Q: The target is an HhH-GPD domain-containing protein from Pentapetalae, possibly a single domain of it.

Target sequence: MPPPFGLPSRTFEKKEEAQKKKRKVSPRLTAAQMRDVAYLRRRPNNRWIPPKSPHELLQEGHYHDPWRVLVICMLLNCTSGGQVRPILNDFFTLCPDAKTTTKVAQTEIAQLTHSLGFKNTRAEKIKLLSQSYLKEGWTHVTFLPGVGKYAADAYAIFCTGRWDRVVPEDHMLTRYWEFLRKGEWIME

Starting binder: SLSAEEVLKQLLEKHGIYDPKKDEEDIQNYFKKLKKMSPEEVRQMLTNMLSKEEIDIFIDALKKD

Predicted complex (target, then binder):
């Protein structure tokens, strides 16, 4: 196994290429296939702890539960941090984890998140994500419903420590990623 | 060519946030909100859902409308 990605990736575990039935990774990797390696499911013994940053992204407070990081990304779809931050504590009081969220009525989620717009579709997608997250079969976070590049990059950065394998396009995620690249958080 | 509103509908439907059966009022309200923004503000608003290429397509459609 090669060493972990750079200095900040010390908790990044050794791994073999994914052997799951859903996907093969070609030996001649394109840039897209290298990003696909970046989106592999977090292993149970991953020890990555994302540092706090001056940018105070919402995901920074929830990295210990990757499901929470993904849900924050879904709440941020077509919205802003200013819209999500006021409701986030109430959201996680109603929906503290994936298992509980599968049991919460979709209408309660929609009502709580109504200020974000698209309340019914957003609530439906949050429940679908939660149901799929609990399954054992997904090998890459991008296989989960509602997880595109933004959520997958956030997962790599906050949950697995593969931040040096992704290049975010989201403005706030880019600021956090640049903070990691500077490396000053290591010297503290 | 498609109007900017129709481009937005297709892109958000592709990504599962817009359902034509449920969300017509929401999408119309959202489109009106985006029309009041600068291109930079639109990009920041959409970058957590759409790719750079998809956002470019929408912004170009806005300029033509």
């Amino acid at each position: 196994m090669p060493p972990p990605f750079g200095l900040p990736s010390r908790t990044f575990e050794k791994k073999e290429e994914a052997q799951k039935k859903k996907r093969k990774v070609s030996p001649r990797l394109t840039a897209a296939q290298m990003r696909d390696v970046a989106y592999l499911r977090r292993r149970p013994n991953n020890r990555w702890i994302p540092p706090k940053s001056p940018h105070e992204l919402l995901q920074e407070g929830h990295y210990h539960d990757p499901w929470r990081v993904l849900v924050i990304c879904m709440l941020l779809n077509c919205t802003s941090g200013g819209q999500v931050r006021p409701i986030l504590n109430d959201f996680f009081t109603l929906c503290p984890d994936a298992k509980t969220t599968t049991k919460v009525a979709q209408t309660e989620i929609a009502q709580l998140t109504h200020s974000l717009g698209f309340k019914n579709t957003r609530a439906e997608k949050i429940k679908l994500l939660s149901q799929s997250y609990l399954k054992e079969g997904w090998t890459h976070v991008t296989f989960l419903p509602g997880v595109g590049k933004y959520a997958a990059d956030a997962y790599a950065i906050f949950c697995t420590g593969r931040w040096d394998r992704v290049v975010p396009e989201d403005h706030m995620l880019t600021r956090y990623w640049e903070f990691l690249r500077k490396g000053e958080w290591i010297m503290e | 060519s498609l109007s900017a509103e129709e481009v937005l509908k297709q892109l958000l439907e592709k990504h599962g946030i817009y359902d034509p059966k449920k969300d017509e009022e929401d999408i119309q309200n959202y489109f009106k909100k985006l029309k009041k923004m600068s291109p930079e503000e639109v990009r920041q608003m959409l970058t957590n859902m759409l790719s750079k290429e998809e956002i470019d397509i929408f912004i170009d459609a806005l300029k033509k409308d």

A: Every structure and outcome here is computed, and none has been confirmed by experiment.

Q: What does K to R at position 22 of the binder do in the first round?

A: It is predicted to boost binding and becomes the baseline. In this loop, K22 forms a salt bridge with the target's E124. Arginine keeps the bridge, lies against the target's N120 and T121, and hydrogen bonds to T121. Its broad guanidinium group can serve several partners at once, which may explain the gain.

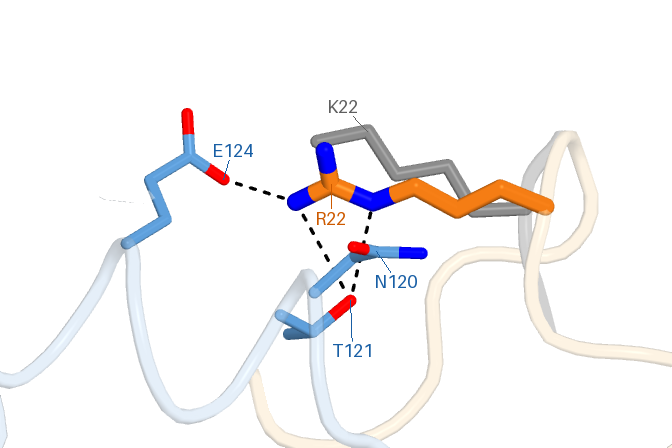
K to R at position 22 near N120, T121 and E124, with the old side chain gray, the new one orange and target residues blue. In every panel, a dashed line is a polar contact in that particular model; the text follows the consensus of the predictions, so the two can differ.

Q: What about M to S at position 49?

A: This outperforms the baseline in silico and is carried forward. M49, in helix 3, rests against the target's N77 and C78, whereas serine hydrogen bonds to the C78 backbone. The binder's I17 also comes into contact with both residues. A small polar side chain may let this target loop settle closer.

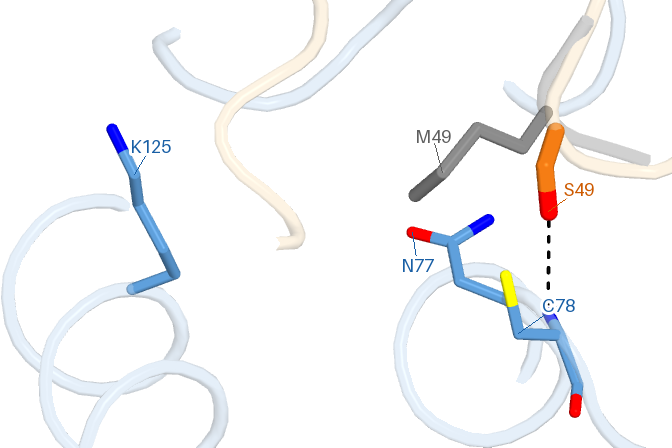
M to S at position 49, with the target's N77, C78 and K125.

Q: And N to P at position 48?

A: Binding is predicted to diminish, so the baseline stays. N48, in helix 3, hydrogen bonds to the backbone of the target's L76, C78 and T79, and its own backbone bonds to N77. Proline has no hydrogen bond donor and keeps only the contact with the target's Y150. The lost bonds may be a cost that nothing in this variant offsets.

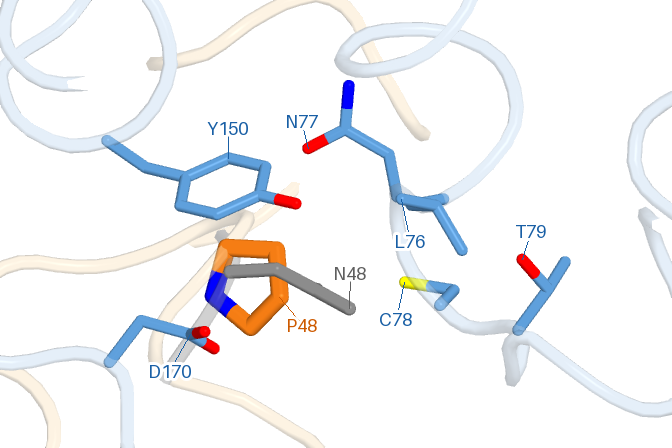
N to P at position 48, with the target's L76, N77, C78, T79, Y150 and D170.

Q: How does D to N at position 23 fare?

A: It underperforms in silico by a wide margin. Like aspartate, asparagine at this helix 2 position touches the target's F118 and hydrogen bonds to T121. Nearby, however, the binder's Y18 loses F118 and its R22 loses T121. The two side chains are similar in shape, so the negative charge may help organize this region.

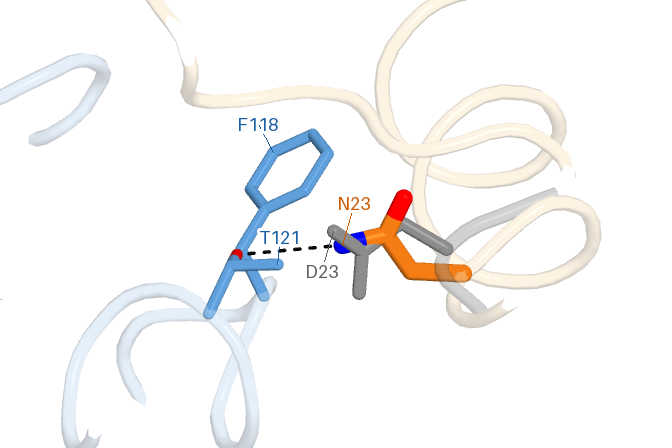
D to N at position 23, with the target's F118 and T121.

Q: What happens with D to L at position 23 together with S to R at position 49?

A: The pair is predicted to diminish binding severely. The binder can no longer be placed reliably, so its new contacts are unknown. Leucine cannot make D23's hydrogen bond to the target's T121, and arginine is far bulkier than the serine beside the target's C78. Either substitution, or both, could be responsible.

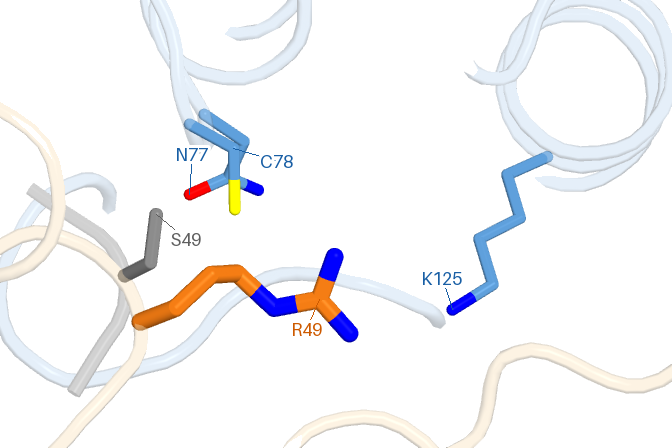
S to R at position 49, with the target's N77, C78 and K125.

Q: And I to V at position 27?

A: Predicted binding is essentially unchanged, and the baseline keeps isoleucine. Both side chains reach from helix 2 to the target's F118, so a slightly smaller hydrophobic group seems sufficient. The binder's D26 loses its hydrogen bond to the F118 backbone at no evident cost.

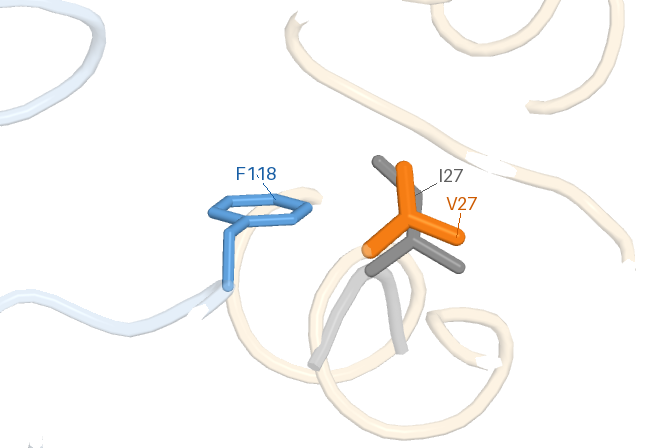
I to V at position 27, with the target's F118.

Q: What does D to H at position 23 give?

A: A large drop in predicted binding. Histidine leaves the target's F118, lies against N120 and T121, and hydrogen bonds to E124 instead of T121. As with asparagine, the binder's Y18 loses F118 and R22 loses its bond to T121. This supports the inference that aspartate holds an arrangement that neutral replacements do not.

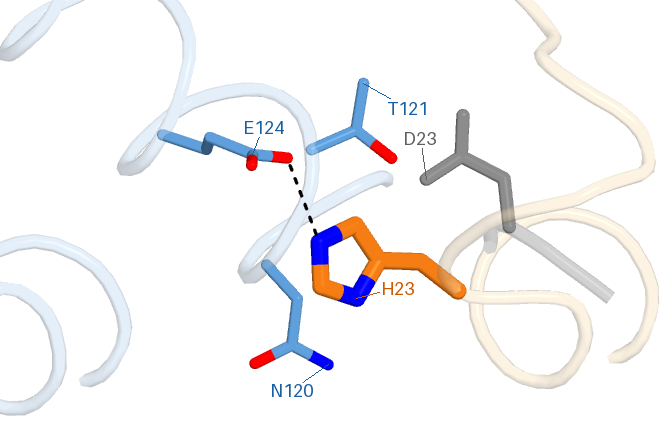
D to H at position 23, with the target's N120, T121 and E124 and the old binder laid onto the new pose.

Q: How about D to E at position 26?

A: It matches the baseline in silico and is not adopted. Glutamate in this part of helix 2 touches the target's F118 and hydrogen bonds to its backbone, just as aspartate does. There appears to be room for the longer side chain but no benefit from it.

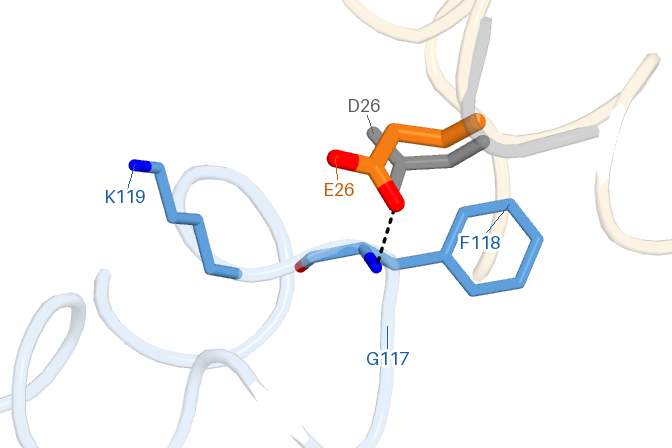
D to E at position 26, with the target's G117, F118 and K119.

Q: The next round combines K to F at position 33 with M to Q at position 45. What follows?

A: Together they leave predicted binding about where it was. K33, in helix 2, only grazes the target's Q83, and phenylalanine finds no lasting partner. In helix 3, M45 rests on the target's T79, while glutamine just brushes C78 and T79. These contacts seem to contribute little, though opposing effects could cancel.

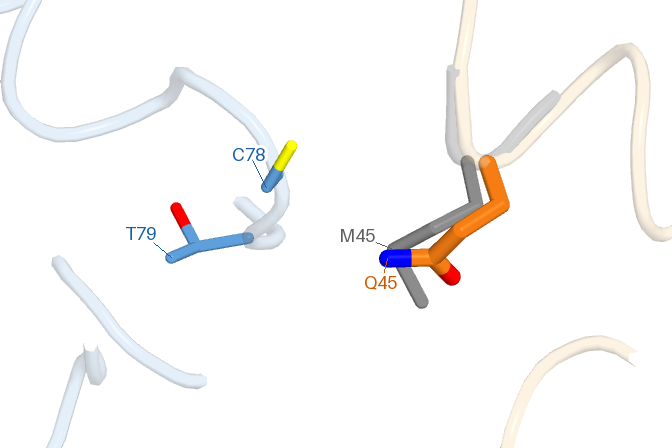
M to Q at position 45, with the target's C78 and T79.

Q: And K to T at position 33 alone?

A: Again there is no appreciable change in silico. The shorter threonine gives up lysine's faint contact with the target's Q83, suggesting that this baseline depends little on position 33.

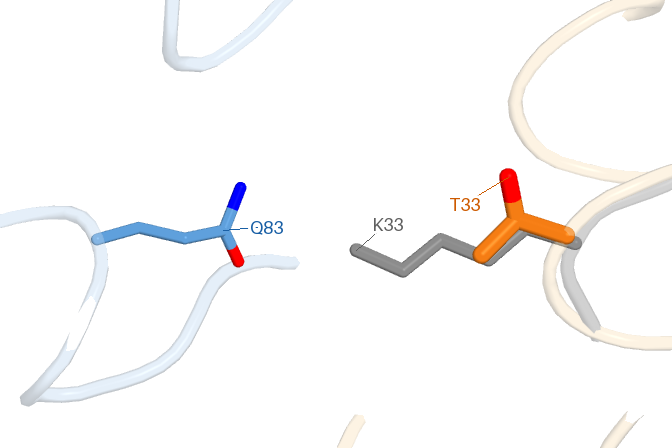
K to T at position 33, with the target's Q83.

Q: What about Y to F at position 30 with N to P at position 48?

A: This pair outperforms the baseline in silico, and both substitutions are carried forward. In helix 2, F30 keeps tyrosine's packing against the target's C78 and F118 but lacks the hydroxyl that bonds to the C78 backbone. P48 gives up asparagine's hydrogen bonds and rests against the target's L76 as well as Y150. The binder's K33 also gains a hydrogen bond to the target's Q83.

Proline alone underperforms on the same baseline, so its effect apparently depends on context. Perhaps the two nonpolar residues allow a snugger fit around the target loop. F30 is never tested alone, so its own contribution is unknown.

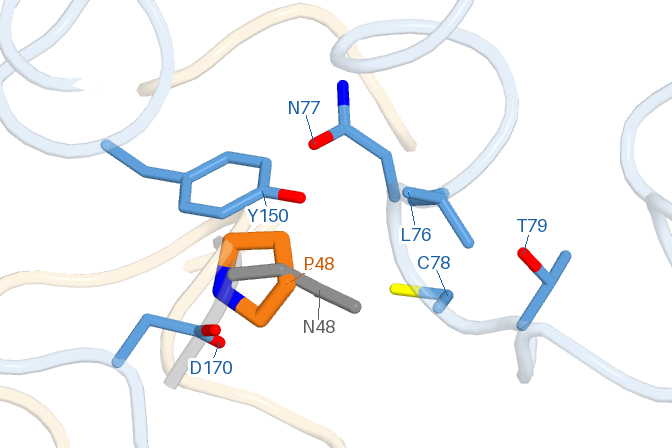
N to P at position 48, with the target's L76, N77, C78, T79, Y150 and D170.

Q: How does K to G at position 52 compare?

A: It is level with the new baseline in silico and is not kept. K52, in helix 4, makes only glancing contact with the target's E169, while glycine bonds to that residue through its backbone. The lysine's positive charge seems to add little, despite the acidic neighbor.

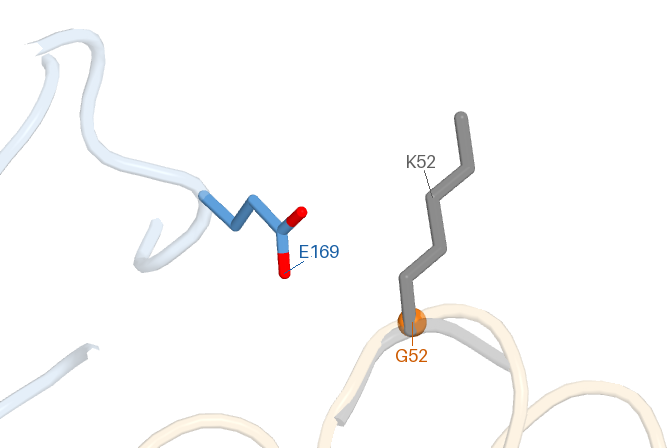
K to G at position 52, with the target's E169.

Q: And I to V at position 17?

A: No real shift in binding is predicted. This loop residue touches the target's N77 in either form, so isoleucine's extra carbon appears dispensable.

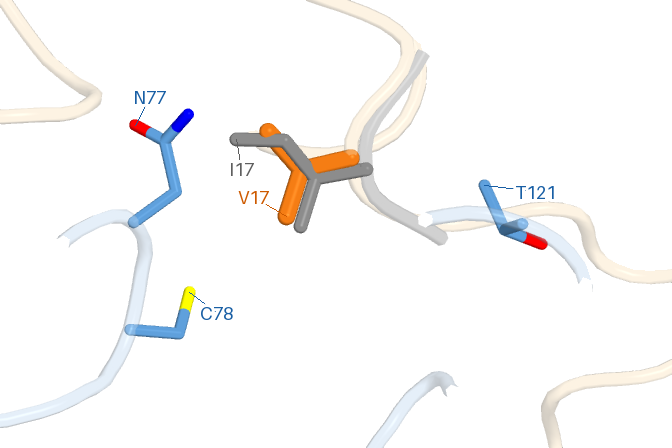
I to V at position 17, with the target's N77, C78 and T121.

Q: What comes of R to G at position 22 plus D to A at position 26?

A: The variant performs much like the baseline in silico, and neither substitution is retained. Glycine loses arginine's contacts with the target's N120, T121 and E124, including the salt bridge. Alanine still touches the target's F118 but loses the bond to its backbone and the contact with G117.

The contacts do not explain why so much can go at no apparent cost. Arginine's earlier advantage may matter less in this baseline, or alanine may compensate for its removal.

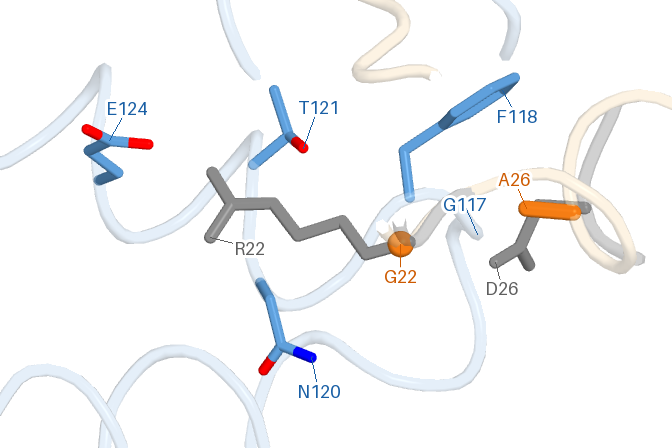
R to G at position 22 and D to A at position 26, with the target's G117, F118, N120, T121 and E124.

Q: What about T to S at position 47?

A: Predicted binding holds steady. T47, in helix 3, lies against the target's E169 and D170. Serine loses the E169 contact but hydrogen bonds to D170, so either small hydroxyl side chain seems to suit this acidic loop.

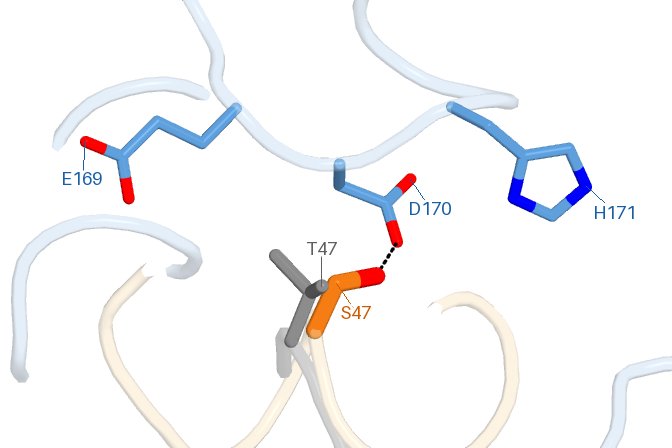
T to S at position 47, with the target's E169, D170 and H171.

Q: And S to T at position 49?

A: The two are comparable in silico, and serine stays. In this baseline, S49 hydrogen bonds to the target's N77 and to the C78 backbone. Threonine keeps the N77 bond and packs against that residue, but loses the bond to C78. This fits a preference for a small polar residue here.

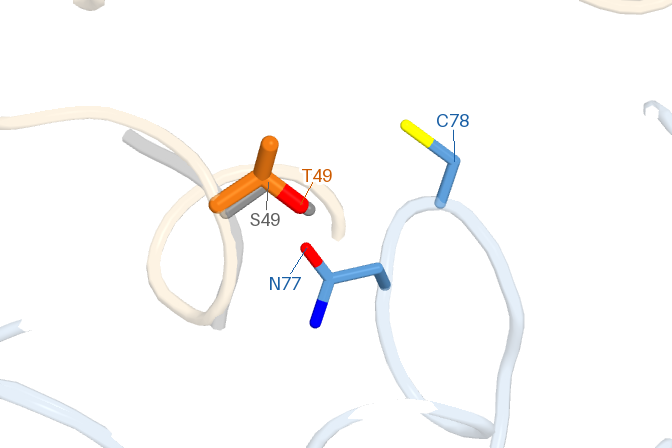
S to T at position 49, with the target's N77 and C78.

Q: What does Q to R at position 44 do?

A: It neither boosts nor diminishes predicted binding appreciably. Both long side chains extend from helix 3 to lie against the target's H171, and the added charge finds no salt bridge.

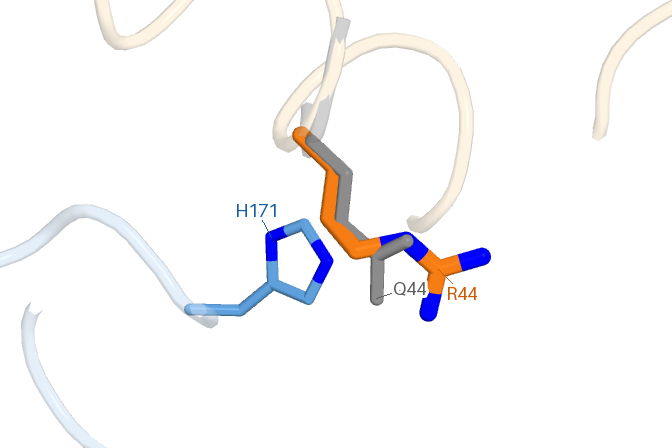
Q to R at position 44, with the target's H171.

Q: How about L to Y at position 12 with Y to R at position 18?

A: The pair underperforms heavily in silico and yields no trustworthy binding pose. In the baseline, L12 in helix 1 touches the target's C78, and Y18 in the following loop touches F118. A larger ring could crowd the first site, and a charged side chain could disrupt the second, but the two effects cannot be separated.

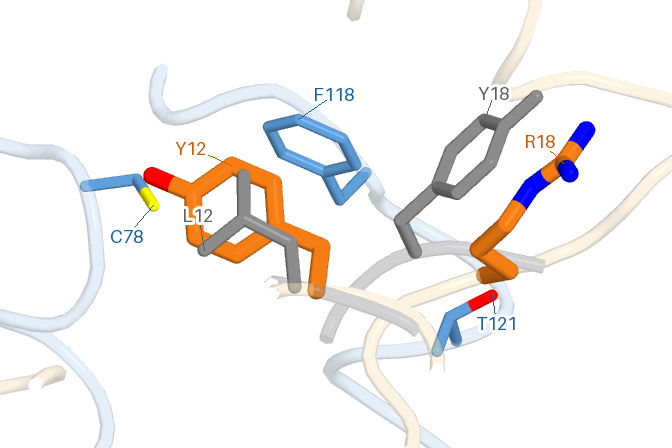
Y to R at position 18 and L to Y at position 12, with the target's C78, F118 and T121 and the variant laid onto the earlier design's pose.

Q: Which design is best overall?

A: The baseline from round eleven, carrying K to R at position 22, Y to F at position 30, N to P at position 48 and M to S at position 49. It far outperforms the starting binder in silico, and its interface is modelled with confidence.

Final binder: SLSAEEVLKQLLEKHGIYDPKRDEEDIQNFFKKLKKMSPEEVRQMLTPSLSKEEIDIFIDALKKD

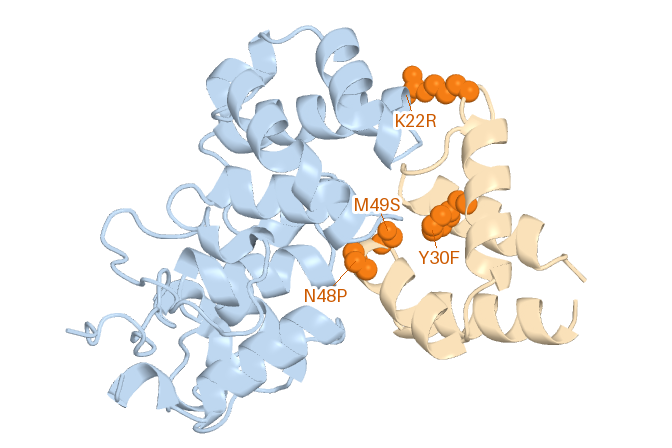
The whole final complex, with the target pale blue, the binder pale orange and side chains that differ from the start as orange spheres.

Q: What does this target want from a binder?

A: The predictions favor covering the target's F118 and C78 with hydrophobic side chains, here the binder's L12, Y18, I27 and F30. They also favor aspartate at binder position 23, beside the target's F118 and T121, and a small hydroxyl residue at position 49, against the target's N77 and C78. Proline at binder position 48, facing the target's L76 and Y150, is favored only in the company of F30. Arginine at position 22 is preferred to lysine near the target's E124, though it may not be essential.

Binder positions 17, 26, 27, 33, 44, 45, 47 and 52 tolerate the substitutions tried. The predictions argue against replacing D23, even with asparagine, against pairing leucine at 23 with arginine at 49, and against pairing tyrosine at 12 with arginine at 18.